# Side-chain swaps in a nanobody against an acyl dehydratase

A leucine on one of the target's helices lay where the nanobody's CDR1 and CDR3 loops met in the starting model. The target was an acyl dehydratase from Acetobacteraceae, possibly just one domain of it. All structures and outcomes here were predicted by computation, and none was measured experimentally.

Target sequence: MMRDDALPEVSLLVDRAAILAYAAITDDFNPLHVDEAFAAGTPYGRPIAHGMLSLNLVWQSLRRAFGDAVPIALEVRFVRPVLQDTRVTAGGRRRAGDDGYEVWVRDAEGQDVIRGLAWPGVGGGRDA

Starting nanobody: QVQLQESGGGLVQPGGSLRLSCAASGFTFSNYNMGWFRQAPGKEREFVAASLRSTGRTNYADSVKGRFTISTDNAKNTVYLQMNSLNSGDTAVYYCAATLLYYTDGDNEALYVYWGQGTQVTVSS

Numbering runs sequentially along each chain, without an antibody scheme. Each variant was compared with the parent sequence, the best design up to that point. Swaps were all in the nanobody, in CDR3 unless noted.

## p.Leu111Tyr and p.Tyr114Trp

Leu111 lay against target Val79 and Arg80, its backbone hydrogen-bonded to target Tyr44, while Tyr114 rested on target Leu32 and Phe38. The calculation strongly disfavored the pair. No reliable complex emerged, perhaps because one or both larger side chains lacked room.

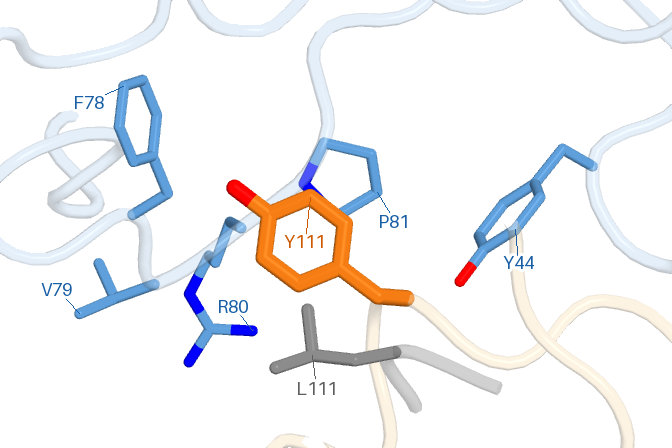
The p.Leu111Tyr swap near target Tyr44, Val79 and Arg80, with the old side chain gray, the new one orange and target residues blue. Each close-up shows one of several predicted models, with close polar atoms joined by dashes; the discussion ignores those that don't recur across predictions.

## p.Tyr102Ser and p.Tyr103Asp

Tyr102 contacted target Gly51 and Phe78 and hydrogen-bonded to the glycine's backbone. Tyr103 covered target Phe78, Arg80 and Pro81. This variant was heavily disfavored and had no dependable pose. Removing both rings probably left the target's phenylalanine poorly covered.

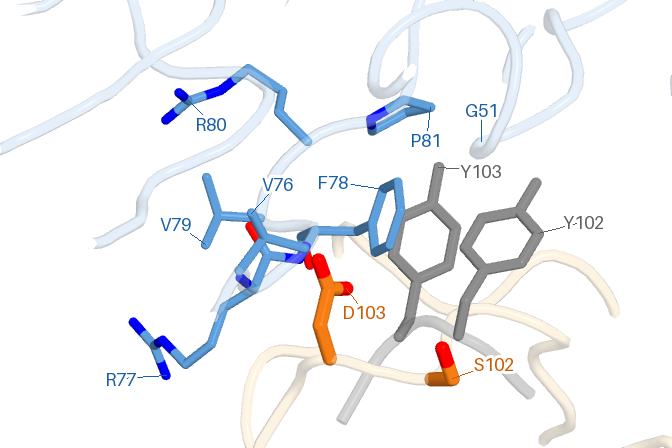
The p.Tyr102Ser and p.Tyr103Asp swaps, overlaid on the parent pose, near target Gly51, Phe78, Arg80 and Pro81.

## p.Asp105Arg and p.Val113Asn

Asp105 formed a salt bridge with target Arg77, and Val113 nestled against target Leu32, Thr42 and Tyr44. The calculation disfavored these swaps by a wide margin, leaving the placement uncertain. Either could have been responsible, since one set like charges together and the other brought an amide to a largely nonpolar patch.

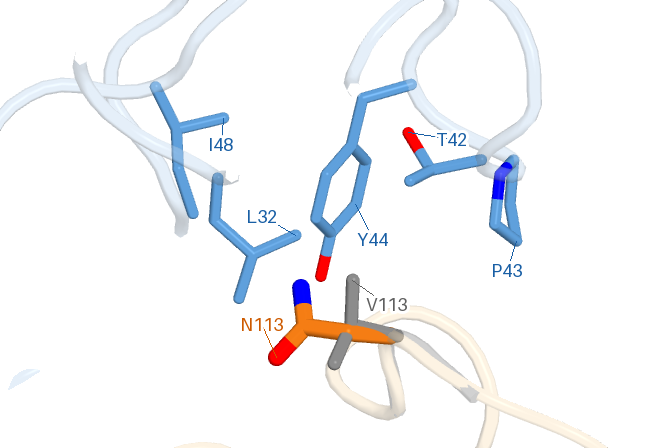
The p.Val113Asn swap, superimposed on the parent pose, beside target Leu32, Thr42 and Tyr44.

## p.Tyr102Phe and p.Tyr114Asp

These swaps removed the hydroxyl from Tyr102, which bonded to target Gly51, and the ring from Tyr114, which lay on target Leu32 and Phe38. The result was sharply disfavored, with no trustworthy docking. A carboxylate beside those hydrophobic residues may have been costly, though its effect could not be separated from the lost hydroxyl's.

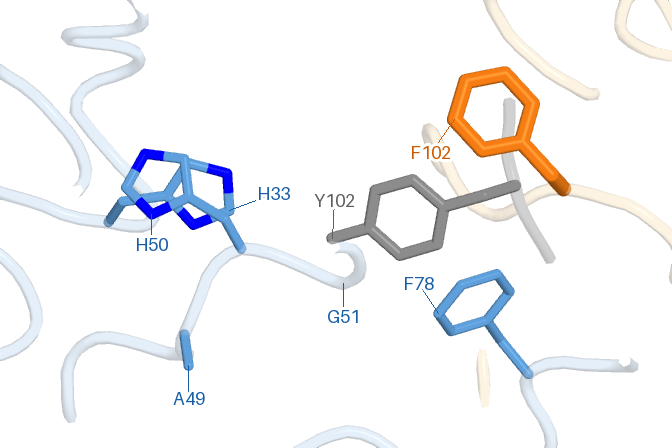
The p.Tyr102Phe swap, placed on the parent pose, near target His33, Gly51 and Phe78.

## p.Tyr103Asp and p.Asp105Glu

Tyr103 had spanned target Phe78, Arg80 and Pro81, and Asp105 had paired with target Arg77. The variant was strongly disfavored, and its pose was unresolved. Because glutamate kept the charge, I suspected the missing ring, although a longer acid could also have misaligned the salt bridge.

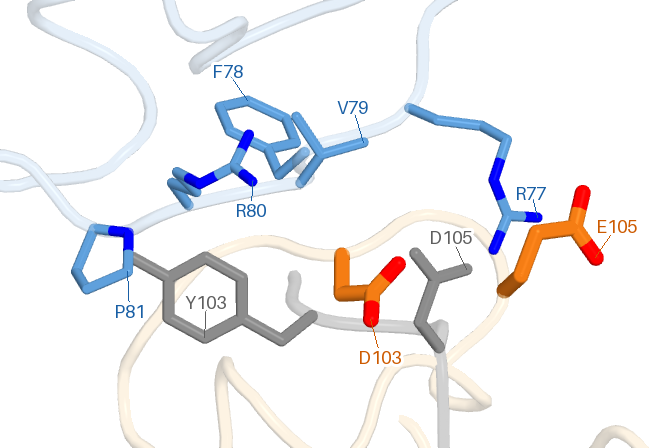
The p.Tyr103Asp and p.Asp105Glu swaps beside target Arg77, Phe78, Arg80 and Pro81.

## p.Tyr102His and p.Val113Pro

Tyr102 met target Gly51 and Phe78, while Val113 touched target Leu32, Thr42 and Tyr44. The calculation favored this variant, and it became the parent sequence.

His102 kept both packing partners without the hydrogen bond to Gly51, so that bond was evidently dispensable here. Pro113 stayed against Leu32 and Tyr44 but left Thr42, and the nanobody's framework Trp115 gained contact with target Pro43. Proline restricts the backbone and may have steadied the loop, but neither swap could be credited alone.

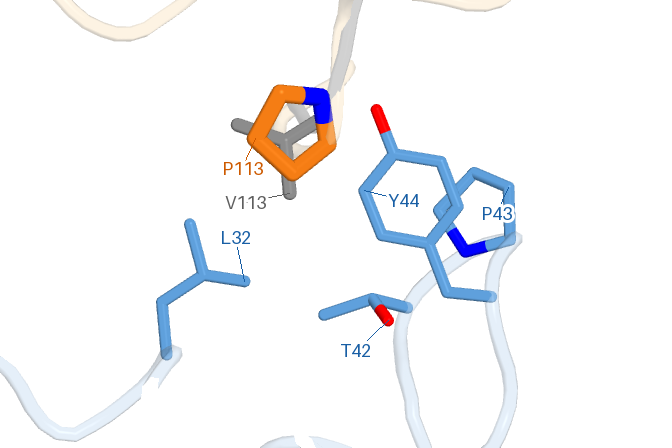
The p.Val113Pro swap among target Leu32, Thr42, Pro43 and Tyr44.

## p.Tyr112Ser and p.Tyr114Leu

In the new parent, Tyr112 only grazed target Pro43 and Tyr44. Tyr114 sat on target Leu32 and Phe38 and now hydrogen-bonded to target Asn30. Replacing both was heavily disfavored, and no convincing complex formed. Leucine could not make that bond, and serine may have deprived the loop of internal support.

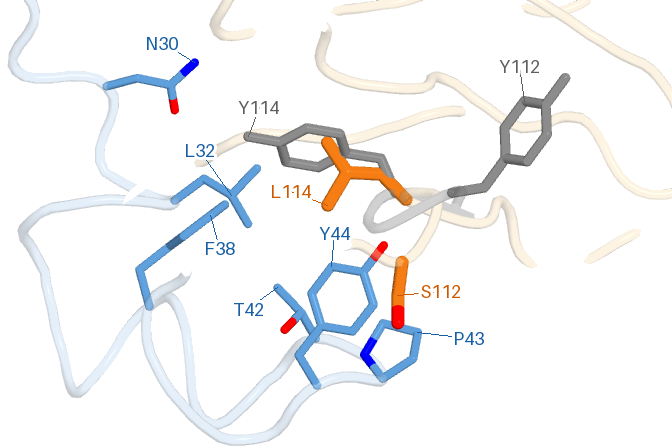
The p.Tyr112Ser and p.Tyr114Leu swaps, overlaid on the parent pose, near target Asn30, Leu32, Phe38 and Tyr44.

## p.Tyr103His and p.Asp105Tyr

Tyr103 now leaned on target Phe78 and Pro81, and Asp105 still paired with target Arg77. The calculation came down hard against this variant, which could not be reliably positioned. Tyrosine could not supply the salt bridge, and histidine probably offered less nonpolar surface.

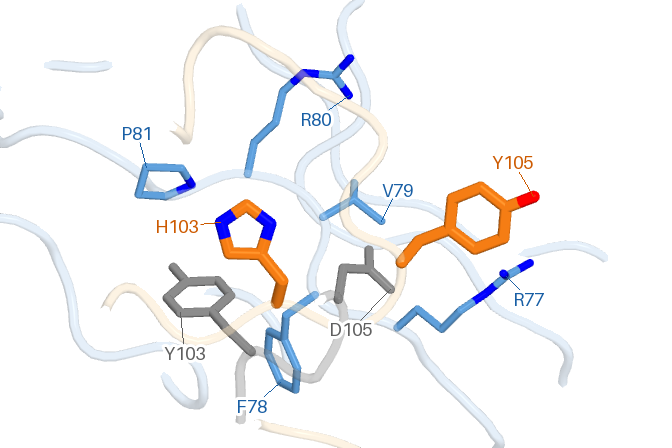
The p.Tyr103His and p.Asp105Tyr swaps near target Arg77, Phe78 and Pro81.

## p.Leu100Ile and p.Pro113Lys

Both Leu100 and Pro113 contacted target Leu32, with the proline also reaching target Tyr44. The combination was greatly disfavored and gave no credible pose. A long, charged lysine seemed ill suited to this patch, though isoleucine's branching near the backbone might also have disturbed the fit.

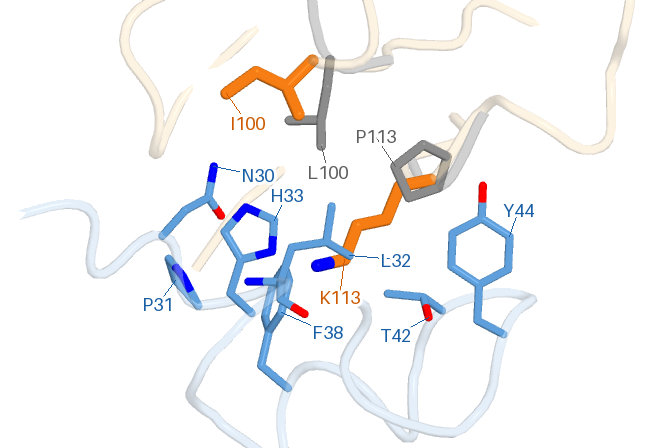
The p.Leu100Ile and p.Pro113Lys swaps, set on the parent pose, around target Leu32, Phe38 and Tyr44.

## p.His102Lys and p.Tyr112Leu

His102 lay against target Gly51 and Phe78, whereas Tyr112 merely brushed target Pro43 and Tyr44. The calculation strongly disfavored the variant, and its docking remained doubtful. A flexible lysine may have substituted poorly for a compact ring, with leucine's share in the result unknown.

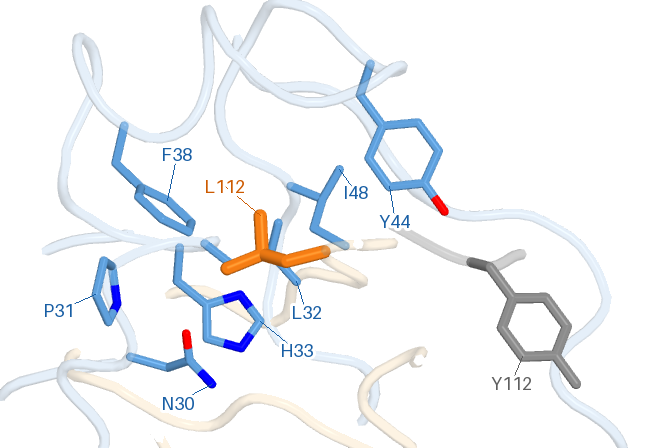
The p.Tyr112Leu swap, superimposed on the parent pose, with target Leu32, Phe38 and Tyr44.

## p.Leu100Asp and p.Tyr112Ile

Leu100 had rested on target Leu32, and Tyr112 had skimmed target Pro43 and Tyr44. Together the swaps were disfavored by a large margin. No dependable arrangement appeared, possibly because pressing a carboxylate against leucine strips away its water without providing a polar partner.

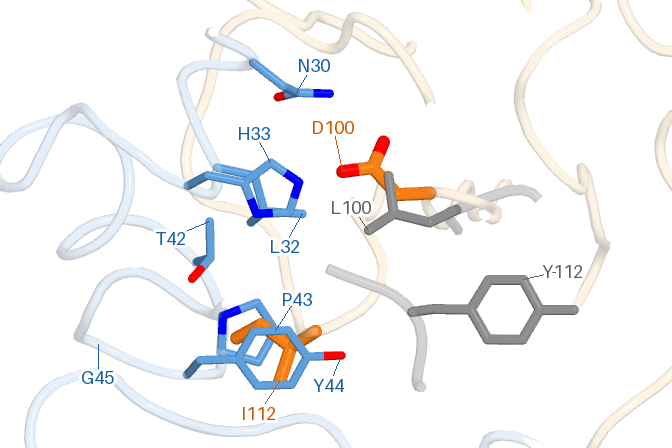
The p.Leu100Asp and p.Tyr112Ile swaps, overlaid on the parent pose, near target Leu32, Pro43 and Tyr44.

## p.Tyr112Gly and p.Tyr114Thr

Tyr112 sat at the fringe of target Pro43 and Tyr44, while Tyr114 engaged target Asn30, Leu32 and Phe38. This pair was heavily disfavored, with no reliable pose, and glycine may have loosened the loop. Every variant replacing Tyr112 had fared badly, which its faint target contacts did not explain. It might have supported the loop's shape, but it was never changed alone.

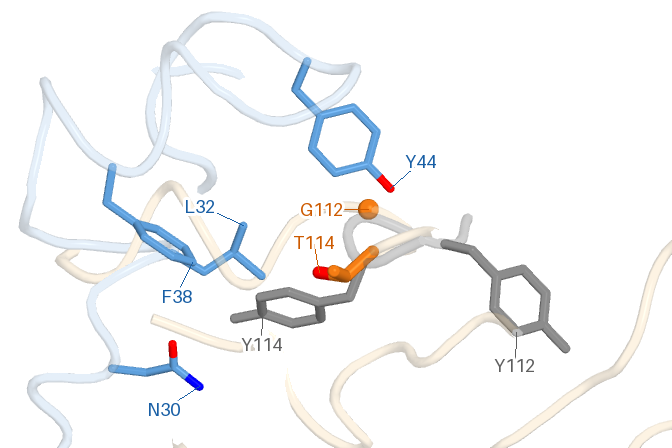
The p.Tyr112Gly and p.Tyr114Thr swaps, placed on the parent pose, beside target Asn30, Leu32, Phe38 and Tyr44.

## p.Asn31Ser and p.Pro113Ile

Asn31, in CDR1, had no persistent target contact, and Pro113 lay against target Leu32 and Tyr44. The calculation sharply disfavored the variant and could not settle its placement. Isoleucine is hydrophobic, so size or backbone shape may have mattered at 113, although an indirect effect of the serine remained possible.

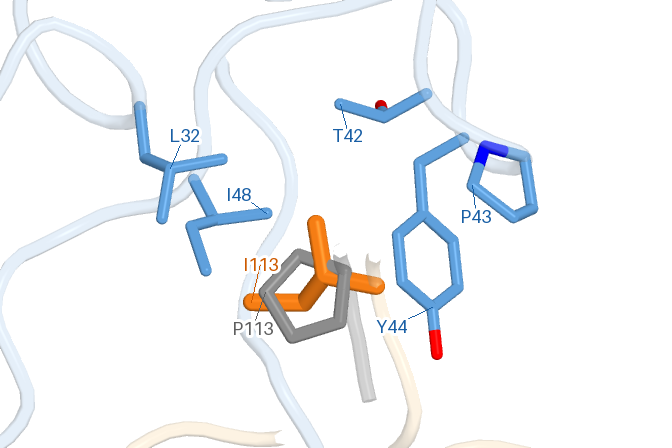
The p.Pro113Ile swap near target Leu32, Thr42 and Tyr44.

## p.Ala110Glu and p.Tyr114Gln

Ala110 hydrogen-bonded through its backbone to target Tyr44. Tyr114 bonded to target Asn30 and covered target Leu32 and Phe38. This variant was favored by the calculation and carried forward as the parent sequence.

Glu110 preserved the backbone bond, which needs no particular side chain. Gln114 lost the Asn30 bond and only brushed Leu32 and Phe38, so the contacts did not explain the gain, and either swap might have produced it. Tyrosine at 114 was evidently not essential, which cautioned against blaming earlier setbacks simply on its loss.

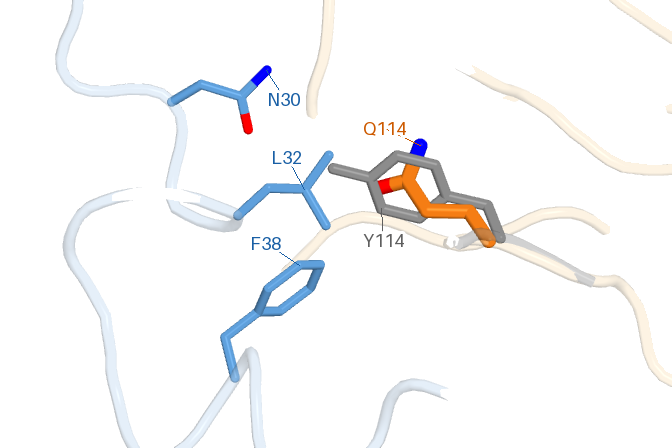
The p.Tyr114Gln swap beside target Asn30, Leu32 and Phe38.

## p.Asn108Thr and p.Leu111Asn

Asn108 made glancing contact with target Val79, and Leu111 retained its backbone bond to target Tyr44. The calculation strongly disfavored these swaps and yielded no convincing pose. Asparagine could in principle have kept that bond, so I suspected altered loop shape, though the contacts could not establish it.

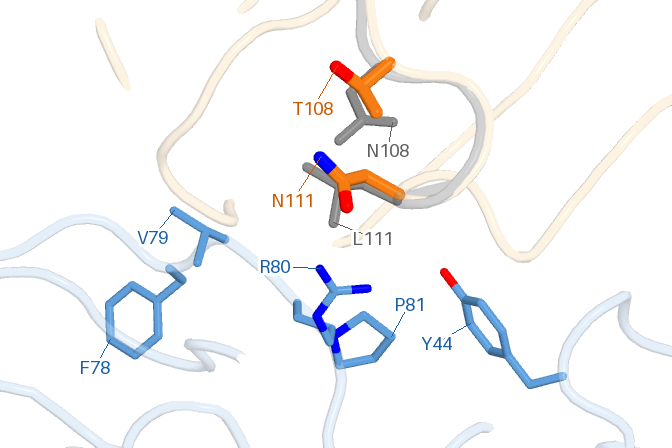
The p.Asn108Thr and p.Leu111Asn swaps, overlaid on the parent pose, near target Tyr44, Val79 and Arg80.

## The resulting design

The best design overall carried p.Tyr102His, p.Ala110Glu, p.Pro113's substitution for valine (p.Val113Pro) and p.Tyr114Gln. The calculation favored it far above the start, with moderate confidence in the predicted interface.

Final nanobody: QVQLQESGGGLVQPGGSLRLSCAASGFTFSNYNMGWFRQAPGKEREFVAASLRSTGRTNYADSVKGRFTISTDNAKNTVYLQMNSLNSGDTAVYYCAATLLHYTDGDNEELYPQWGQGTQVTVSS

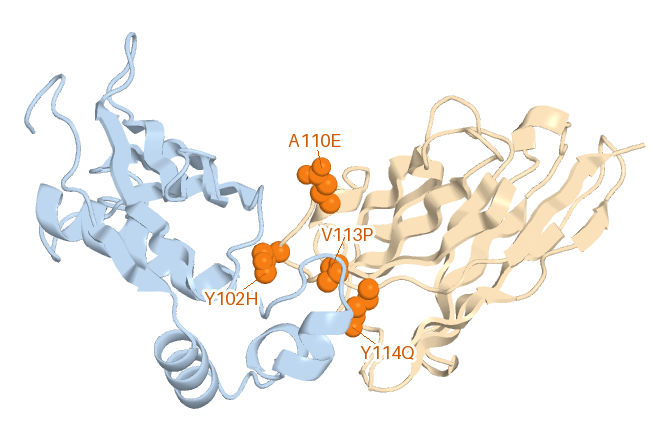
The whole final complex, with the target pale blue, the nanobody pale orange and side chains differing from the start as orange spheres.

## What this target wants from a binder

The predictions favored compact nonpolar contacts on target Leu32, supplied by nanobody Leu100 and Pro113, and rings against target Phe78, supplied by His102 and Tyr103. The favored designs kept nanobody Asp105 opposite target Arg77 and the backbones of positions 110 and 111 bonded to target Tyr44. At the edges, nanobody Tyr32 hydrogen-bonded to target Asn30, Gln1 and Val2 met target Phe38, and Trp115 met target Pro43.

Glutamate at nanobody position 110 and glutamine at 114 were favored together, while Leu111 and Tyr112 appeared best left alone. The predictions argued against charge at 100, 102 or 103, a side chain larger than valine at 113, and any replacement tried for Asp105. Because all swaps came in pairs, these preferences remain inferences about individual positions.